# Mutating a nanobody against a MoaD/ThiS family protein

Our target is a MoaD/ThiS family protein from Candidatus Cloacimonadota.

The target sequence: MNNRIFKAQRIVITYDRTLQLITDRESEECVVSQNTYFFFILASVLETYPEIKKRFPPGILGFTVNGVPPDDDTLLQDGDIVHFSIPTIGNYLIEGQ

The starting nanobody, numbered sequentially along its chain: EVQLVESGGGLVQAGGSLRLSCAASGSSVSTNVVGWYRQAPGKQRVVVASISSALPPFYSNSVKGRFTISRDNAKNTVYLQMNSLKPEDTAVYYCWLLEGVRREYWGQGTQVTVSS

Structure prediction before any mutation:
């Protein structure tokens, strides 16, 4: 009954070259309901790959939905591409040398 | 197999409080994203709140300040404390767990009815 109410949506998650050293993959698919927020995918990635949060402080990790920075309440749609990256300019200025 | 069993729903007067429980088995609430959705009659299912170890709890704007999500890892259970209830909070509340990045699970739902 409950599962029949929710349609499955396929979200493509992609990682930059730096994050691929941790994830061992360029991309993966997440099957979620049509009402799933970006924030839930972010939390799930950090839970799945705990080395990301160990190596990179919060605020260093960059992310976009279909190339656009998301808000907390960004709803994901079938076929959306969620891209994660480590921005080099921010890291360079914060970390120095 | 992951199973989620909601409890604690019922009939309550406006201004009242109710606490929902979601007991999980087959997967851990301490290492996965767990949350609550609700569906009012004739409306789409919408998020209420979520909890994880990686990020602060999330609340929809309609429940911020009134609802609190929490978990008890030893009981493998997530709670939704609902205070200052309004008739528009009337819905079936569903527990939801996202295991890793790929696999989601849903409970069967518990009815919350708020009378004026």
């Amino acid at each position: 009954m409950n599962n029949r109410i929710f349609k499955a949506q396929r979200i493509v998650i992609t990682y930059d070259r730096t994050l691929q050293l941790i994830t061992d993959r360029e991309s993966e698919e997440c099957v979620v309901s049509q009402n799933t927020y970006f924030f839930f995918i972010l939390a799930s990635v950090l839970e799945t790959y705990p080395e990301i949060k160990k190596r990179f402080p919060p605020g260093i990790l960059g992310f976009t939905v279909n190339g656009v920075p998301p808000d907390d309440d960004t709803l994901l749609q079938d076929g959306d591409i969620v891209h994660f990256s480590i921005p080099t300019i921010g890291n360079y200025l914060i970390e120095g040398q | 197999e992951v199973q989620l069993v909601e409890s604690g729903g019922g009939l309550v007067q406006a201004g009242g409080s109710l606490r929902l429980s979601c007991a999980a088995s087959g997967s851990s609430v301490s290492t996965n994203v767990v949350g609550w959705y609700r569906q009012a009659p004739g409306k789409q299912r919408v998020v209420v709140a979520s909890i994880s170890s990686a990020l602060p709890p999330f609340y929809s704007n309609s429940v911020k300040g009134r609802f609190t999500i929490s978990r008890d890892n030893a009981k493998n259970t997530v709670y939704l404390q609902m205070n200052s209830l309004k008739p528009e909070d009337t819905a079936v509340y569903y527990c939801w767990l996202l295991e890793g990045v790929r696999r989601e699970y849903w409970g069967q739902g518990t009815q919350v009815t708020v009378s004026s």

Every structure here is a computer prediction, and every outcome is computed from the modelled interface rather than measured.

## 1. Thr31Asn

When introduced into this binder, Thr31Asn has no predicted effect on binding. The binder's Thr31, in CDR1, only grazes Glu47 on the target's helix, and asparagine does the same. Elsewhere, binder Trp106 gains a hydrogen bond to target Ser33, while binder Arg45 loses its backbone hydrogen bond to target Asn35. Position 31 seems too peripheral for this swap to matter, so the starting design remains the parent.

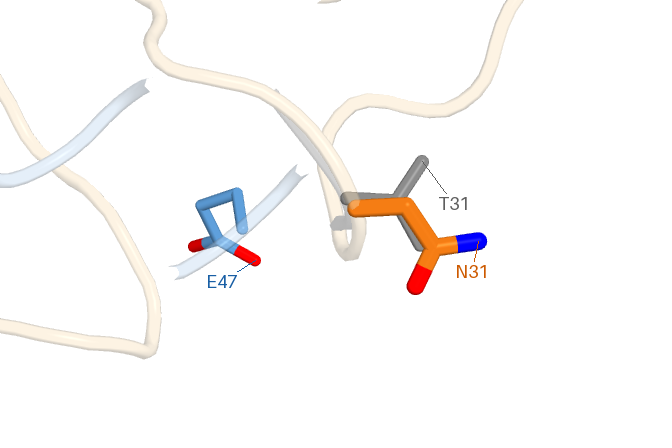
Thr31Asn beside target Glu47, with the old side chain in gray, the new one in orange and target residues in blue. In every panel, a dashed line is a polar contact in that particular model; a bond that most other predictions lack is treated as absent in the text.

## 2. Ser52Arg

When you put Ser52Arg into the binder, predicted affinity falls sharply. In the parent, this small CDR2 serine rests against target Glu47. You might expect arginine to form a salt bridge there, but the variant yields no reliable model of the complex, so we have no new contacts to read. Perhaps the long side chain simply lacks room. We keep serine.

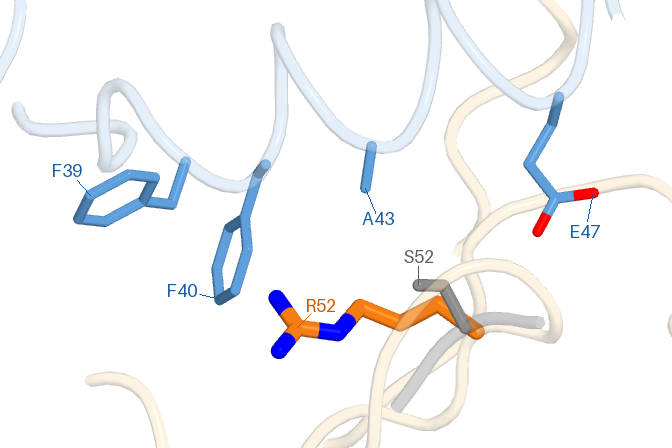
Ser52Arg with target Phe39, Phe40, Ala43 and Glu47.

## 3. Phe58Val

Phe58Val on the target: probable impairment. The binder's Phe58, in CDR2, lies against an aromatic patch made of target Tyr37, Phe39 and Phe40. Valine makes no consistent contact with the target, and binder Leu55 also loses touch with Phe39. Valine is still hydrophobic, so what's missing is probably the reach and broad face of the ring. Phenylalanine stays.

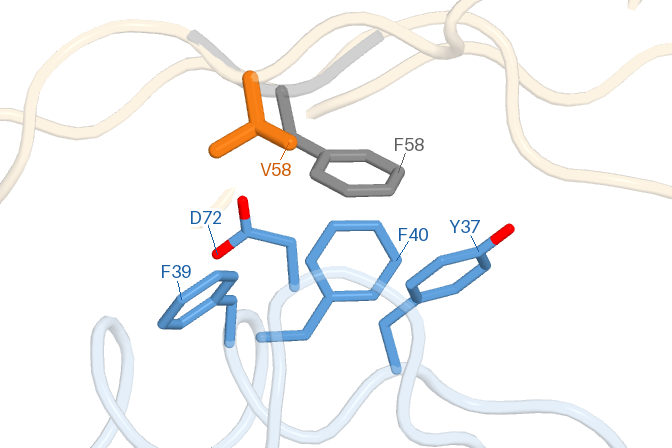
Phe58Val with target Tyr37, Phe39, Phe40 and Asp72.

## 4. Gly100Gln

Now we make a change in the binder's CDR3: Gly100Gln. The predicted outcome for binding is an improvement. Glycine has no side chain to offer, and its contact is a backbone hydrogen bond to target Ser44. Glutamine gives that up and leans against Thr48, one turn farther along the target's helix. A polar side chain plausibly makes a good neighbour for threonine and its hydroxyl group. This variant becomes the parent.

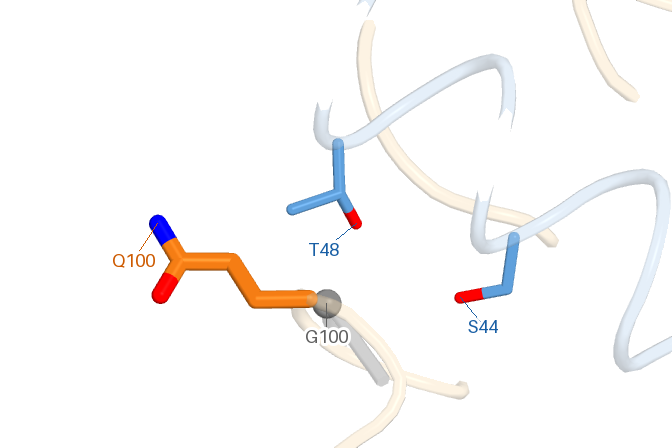
Gly100Gln with target Ser44 and Thr48.

## 5. Ser50Gln

Introduced into the new parent, Ser50Gln leaves predicted binding about where it was. Serine at this CDR2 position touches target Phe40, and so does glutamine, while the binder's framework Tyr37 loses its own contact with that ring. A longer polar side chain apparently offers an aromatic surface no more than a short one does. We stay with the parent.

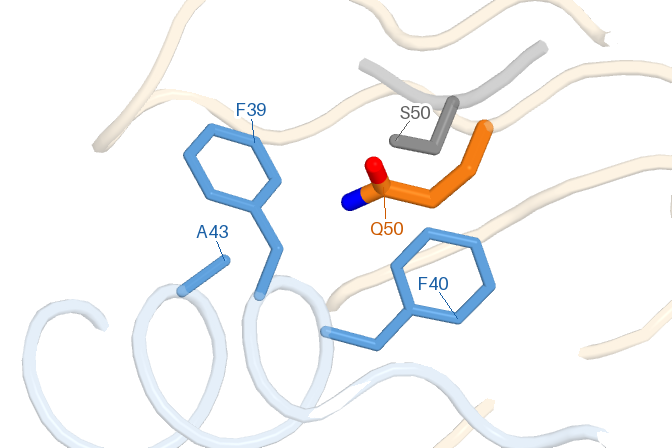
Ser50Gln with target Phe39, Phe40 and Ala43.

## 6. Val101Tyr

Put Val101Tyr into the binder, and predicted affinity falls. Look at what this CDR3 valine does: it nestles among target Ile13, Glu28, Ser44 and Val45, between strands and helix, and makes a backbone hydrogen bond to Ser44. Tyrosine holds none of these contacts steadily. The neighbouring binder Arg102 picks up target Ile13 and Cys30, but that doesn't make up the loss. The likely reading is a recess that fits a compact hydrophobic group and excludes a large ring. Valine stays.

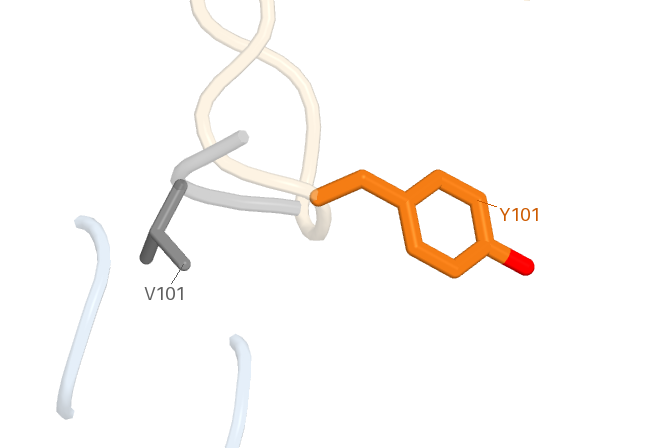
Val101Tyr with the old binder laid onto the new pose, and no target residue near enough to be drawn.

## 7. Ser52Arg with Gln100 in place

Ser52Arg again, now on the parent carrying Gln100: probable impairment, and a large one. This time we have contacts to inspect. The binder's serine lightly brushes target Ala43 and Glu47, whereas arginine presses against Ala43 and makes no salt bridge to Glu47.

Around it, binder Ser53 loses a hydrogen bond to Glu47, and binder Leu55 loses target Phe39 and Leu46. A new contact between binder Trp106 and target Phe6 doesn't compensate. Arginine seems to crowd CDR2 out of position on the helix, which would also fit its earlier result. We keep serine.

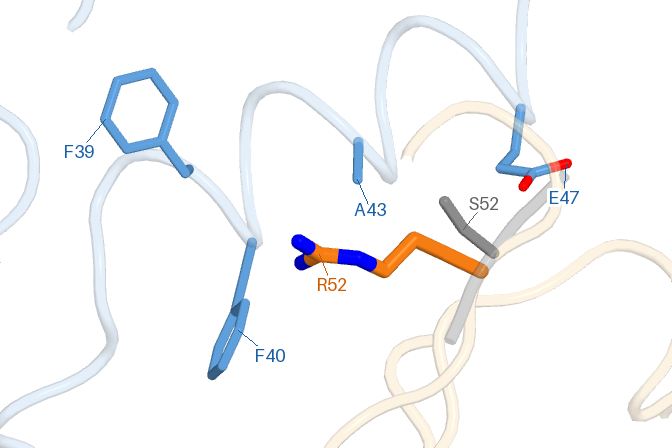
Ser52Arg in the Gln100 background, with target Phe39, Phe40, Ala43 and Glu47.

## 8. Thr31Ala

We change the binder in CDR1 with Thr31Ala, and the computed outcome is essentially no change. Alanine skims target Glu47 just as threonine does, and the other contacts hold. With threonine, asparagine and alanine all performing alike, we can infer that this side chain contributes little, with or without a polar group. The parent stands.

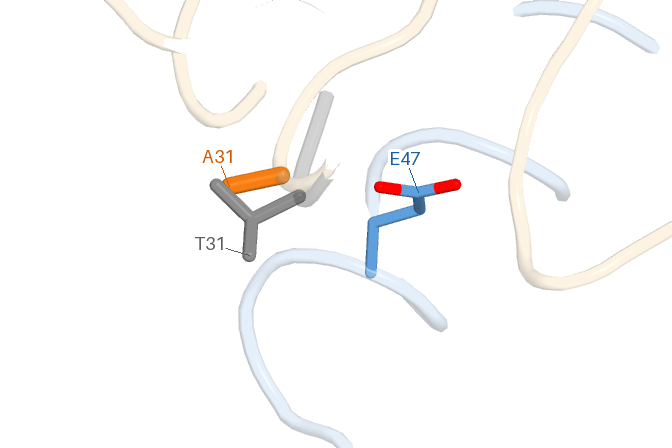
Thr31Ala beside target Glu47.

## 9. Leu98Asn

When introduced into this binder, Leu98Asn severely impairs predicted binding. Leu98, in CDR3, sits snugly against target Ser44, with target Phe40 and Ile41 nearby. Asparagine hardly reaches Ser44, and binder Val101 loses its backbone hydrogen bond to that same serine. The two side chains are similar in shape, so polarity is the natural suspect: leucine probably provides a nonpolar support that keeps CDR3 seated on the helix. We keep it.

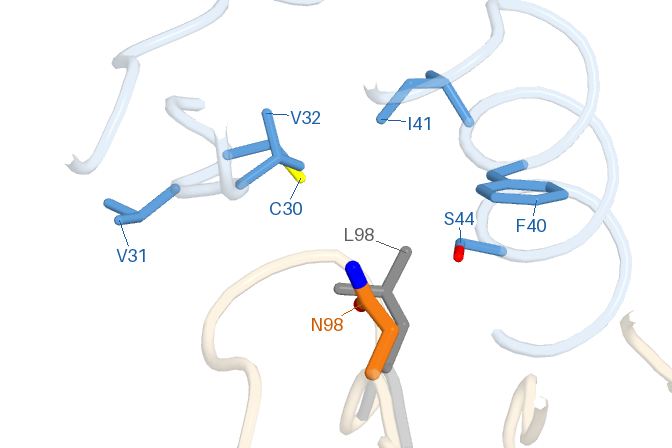
Leu98Asn with target Cys30, Val31, Val32, Phe40, Ile41 and Ser44.

## 10. Glu104Asp

When you put Glu104Asp into the binder, predicted affinity rises. The CDR3 glutamate lies along a target strand, touching Val32 and Ser33 and hydrogen bonding to both the backbone and side chain of Ser33. Aspartate, one methylene shorter, keeps the Val32 contact and those hydrogen bonds, and a backbone-to-backbone bond with target Val31 appears.

Binder Arg103 now touches Val31 too, and binder Leu98 reaches target Phe40. There are losses in CDR2, where Leu55 lets go of target Phe39 and Leu46, and Phe58 of Phe40. The charge is unchanged, so the gain may come from the shorter side chain fitting the strand more neatly. This is our new parent.

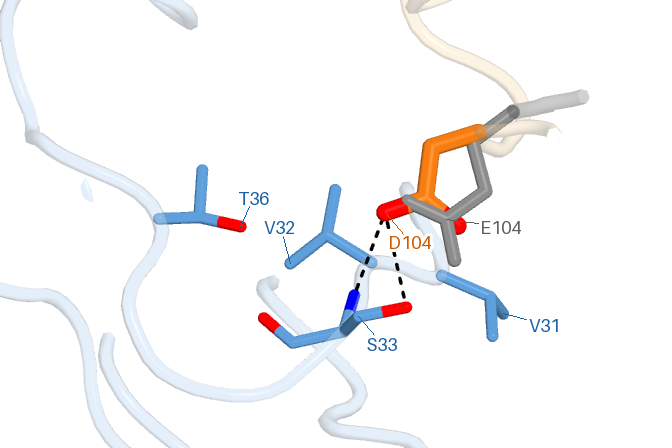
Glu104Asp with target Val31, Val32, Ser33 and Thr36.

## 11. Ser50Val

Ser50Val on the target: probable improvement. Like serine, valine touches target Phe40. The binder's Phe58 regains that ring, while its Tyr37 and Leu98 lose it, so the tally of contacts explains little. Chemistry offers a better clue. Polar glutamine brought no gain here, whereas valine presents a compact nonpolar surface, which should suit a phenyl ring. We carry Val50 forward with Gln100 and Asp104.

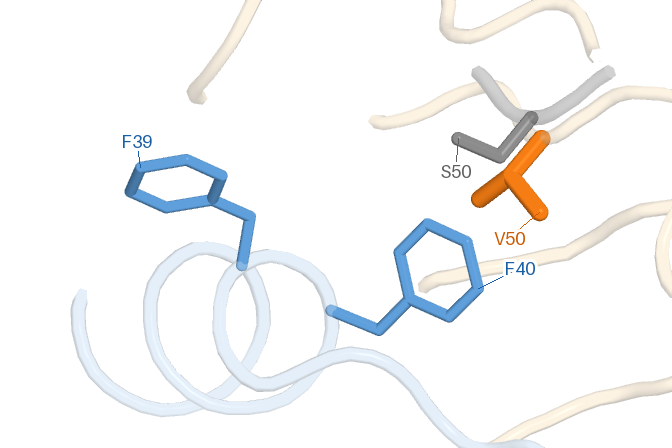
Ser50Val with target Phe39 and Phe40.

## 12. Val33Tyr

The next change to the binder is Val33Tyr, and the predicted outcome is a steep decline. Val33, in CDR1, fits against target Ala43 and Ser44 and makes a backbone hydrogen bond to Glu47. Tyrosine keeps Ala43 and reaches Phe40, but gives up Ser44 and that bond.

Binder Ser52 and Ala54 pick up contacts with Glu47, while binder Tyr37 loses target Asn35. So new contacts alone don't make a better design. The ring is probably too bulky for a spot so close to the helix, and we keep valine.

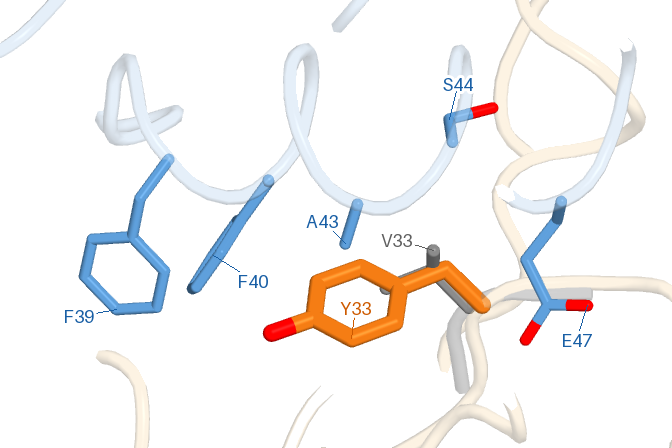
Val33Tyr with target Phe39, Phe40, Ala43, Ser44 and Glu47.

## 13. Leu98Arg

Introduced into this binder, Leu98Arg greatly weakens predicted binding. Arginine abandons leucine's contact with target Ser44, touching Ile41 and hydrogen bonding to the backbone of Val31 instead. Meanwhile, binder Arg103 loses its contact with Val31, binder Asp104 loses its backbone bond to it, and binder Tyr37 loses target Asn35. Both a small polar residue and a long charged one have now fared badly, which suggests that this position needs a hydrophobic side chain. Leucine stays.

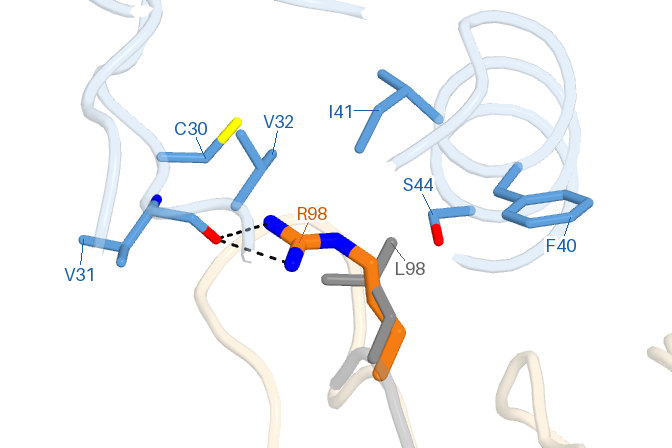
Leu98Arg with target Cys30, Val31, Val32, Phe40, Ile41 and Ser44.

## 14. Asp104Glu

Put Asp104Glu into the binder, restoring the original residue, and predicted affinity falls. Glutamate retains aspartate's contacts with target Val31, Val32 and Ser33, including the backbone bond to Val31, and even adds some packing against Ser33. That backbone bond therefore can't by itself explain aspartate's advantage.

The visible losses are elsewhere: binder Tyr37 with target Asn35, and binder Trp106 with Ser33. The extra length may disturb these neighbours, though the contacts don't settle it. Both directions of the swap favor aspartate, so we keep it.

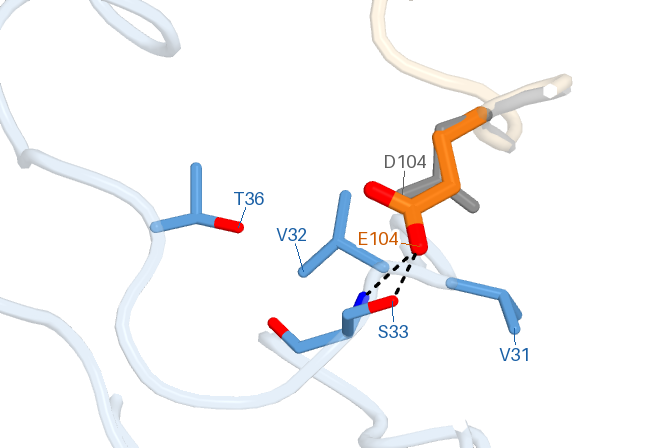
Asp104Glu with target Val31, Val32, Ser33 and Thr36.

## 15. Gln100Asn

Gln100Asn on the target: probably a wash. The binder's glutamine rests on target Thr48, while the shorter asparagine only brushes Thr48 and Ser44. Since the lighter contact carries no clear cost, close packing may matter less here than the polar amide that the two residues share. The parent keeps glutamine.

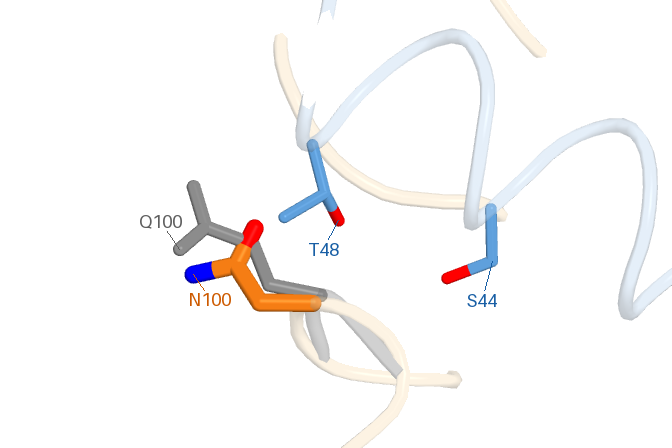
Gln100Asn with target Ser44 and Thr48.

## 16. Gln100Leu

We make another change at the same binder position: Gln100Leu. The predicted outcome for binding is a decline. Leucine lies against target Thr48 just as glutamine does, so the contacts don't explain the difference. One possibility is that this spot is partly exposed to water, where an amide would be more comfortable than a hydrocarbon. That would fit asparagine's result too. Glutamine stays.

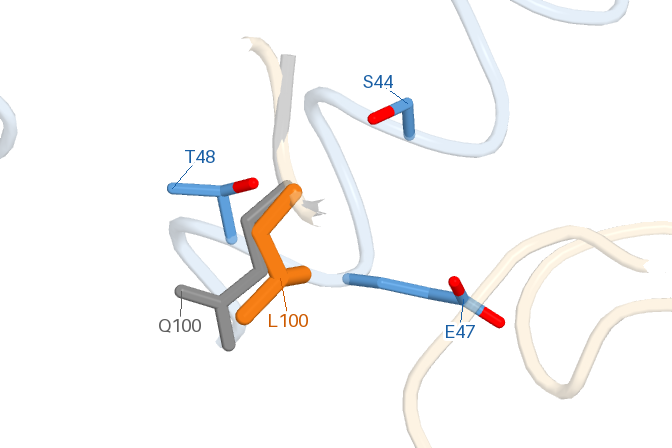
Gln100Leu with target Ser44, Glu47 and Thr48.

## What this target wants from a binder

The best design of the run carries Ser50Val + Gly100Gln + Glu104Asp. Its predicted binding is far better than that of the starting nanobody, and its interface is modelled with confidence.

Its sequence: EVQLVESGGGLVQAGGSLRLSCAASGSSVSTNVVGWYRQAPGKQRVVVAVISSALPPFYSNSVKGRFTISRDNAKNTVYLQMNSLKPEDTAVYYCWLLEQVRRDYWGQGTQVTVSS

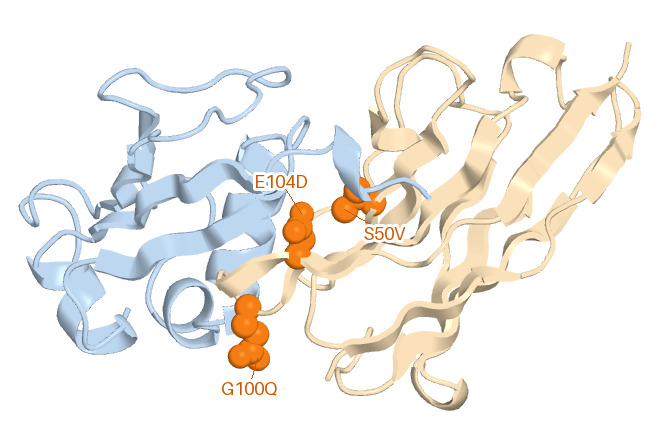
The whole final complex, with the target in pale blue, the binder in pale orange and the side chains that differ from the start as orange spheres.

So what do the predictions favor? First, nonpolar cover for the target's aromatic patch at Tyr37 and Phe40. The binder supplies a ring at Phe58 and a compact hydrophobic group at Val50, supported by Val47 and Trp96, which we haven't varied.

Second, they favor a close fit along the target's helix from Ala43 to Thr48. That means small binder residues at Val33 and Ser52, a hydrophobic Leu98 against target Ser44, and a compact Val101 between the helix and target Ile13. Beside target Thr48, they prefer an amide at binder position 100, either glutamine or asparagine.

Third, they favor hydrogen bonding along the target strand from Val31 to Ser33. The binder's Arg102 and Asp104 pair with the backbone of Val31, and the short carboxylate of Asp104 engages Ser33.

Binder position 31 tolerates both substitutions tried. What the predictions steer us away from is bulk at binder positions 33, 52 and 101, polarity or charge at 98, loss of the ring at 58, leucine at 100 and the longer acid at 104.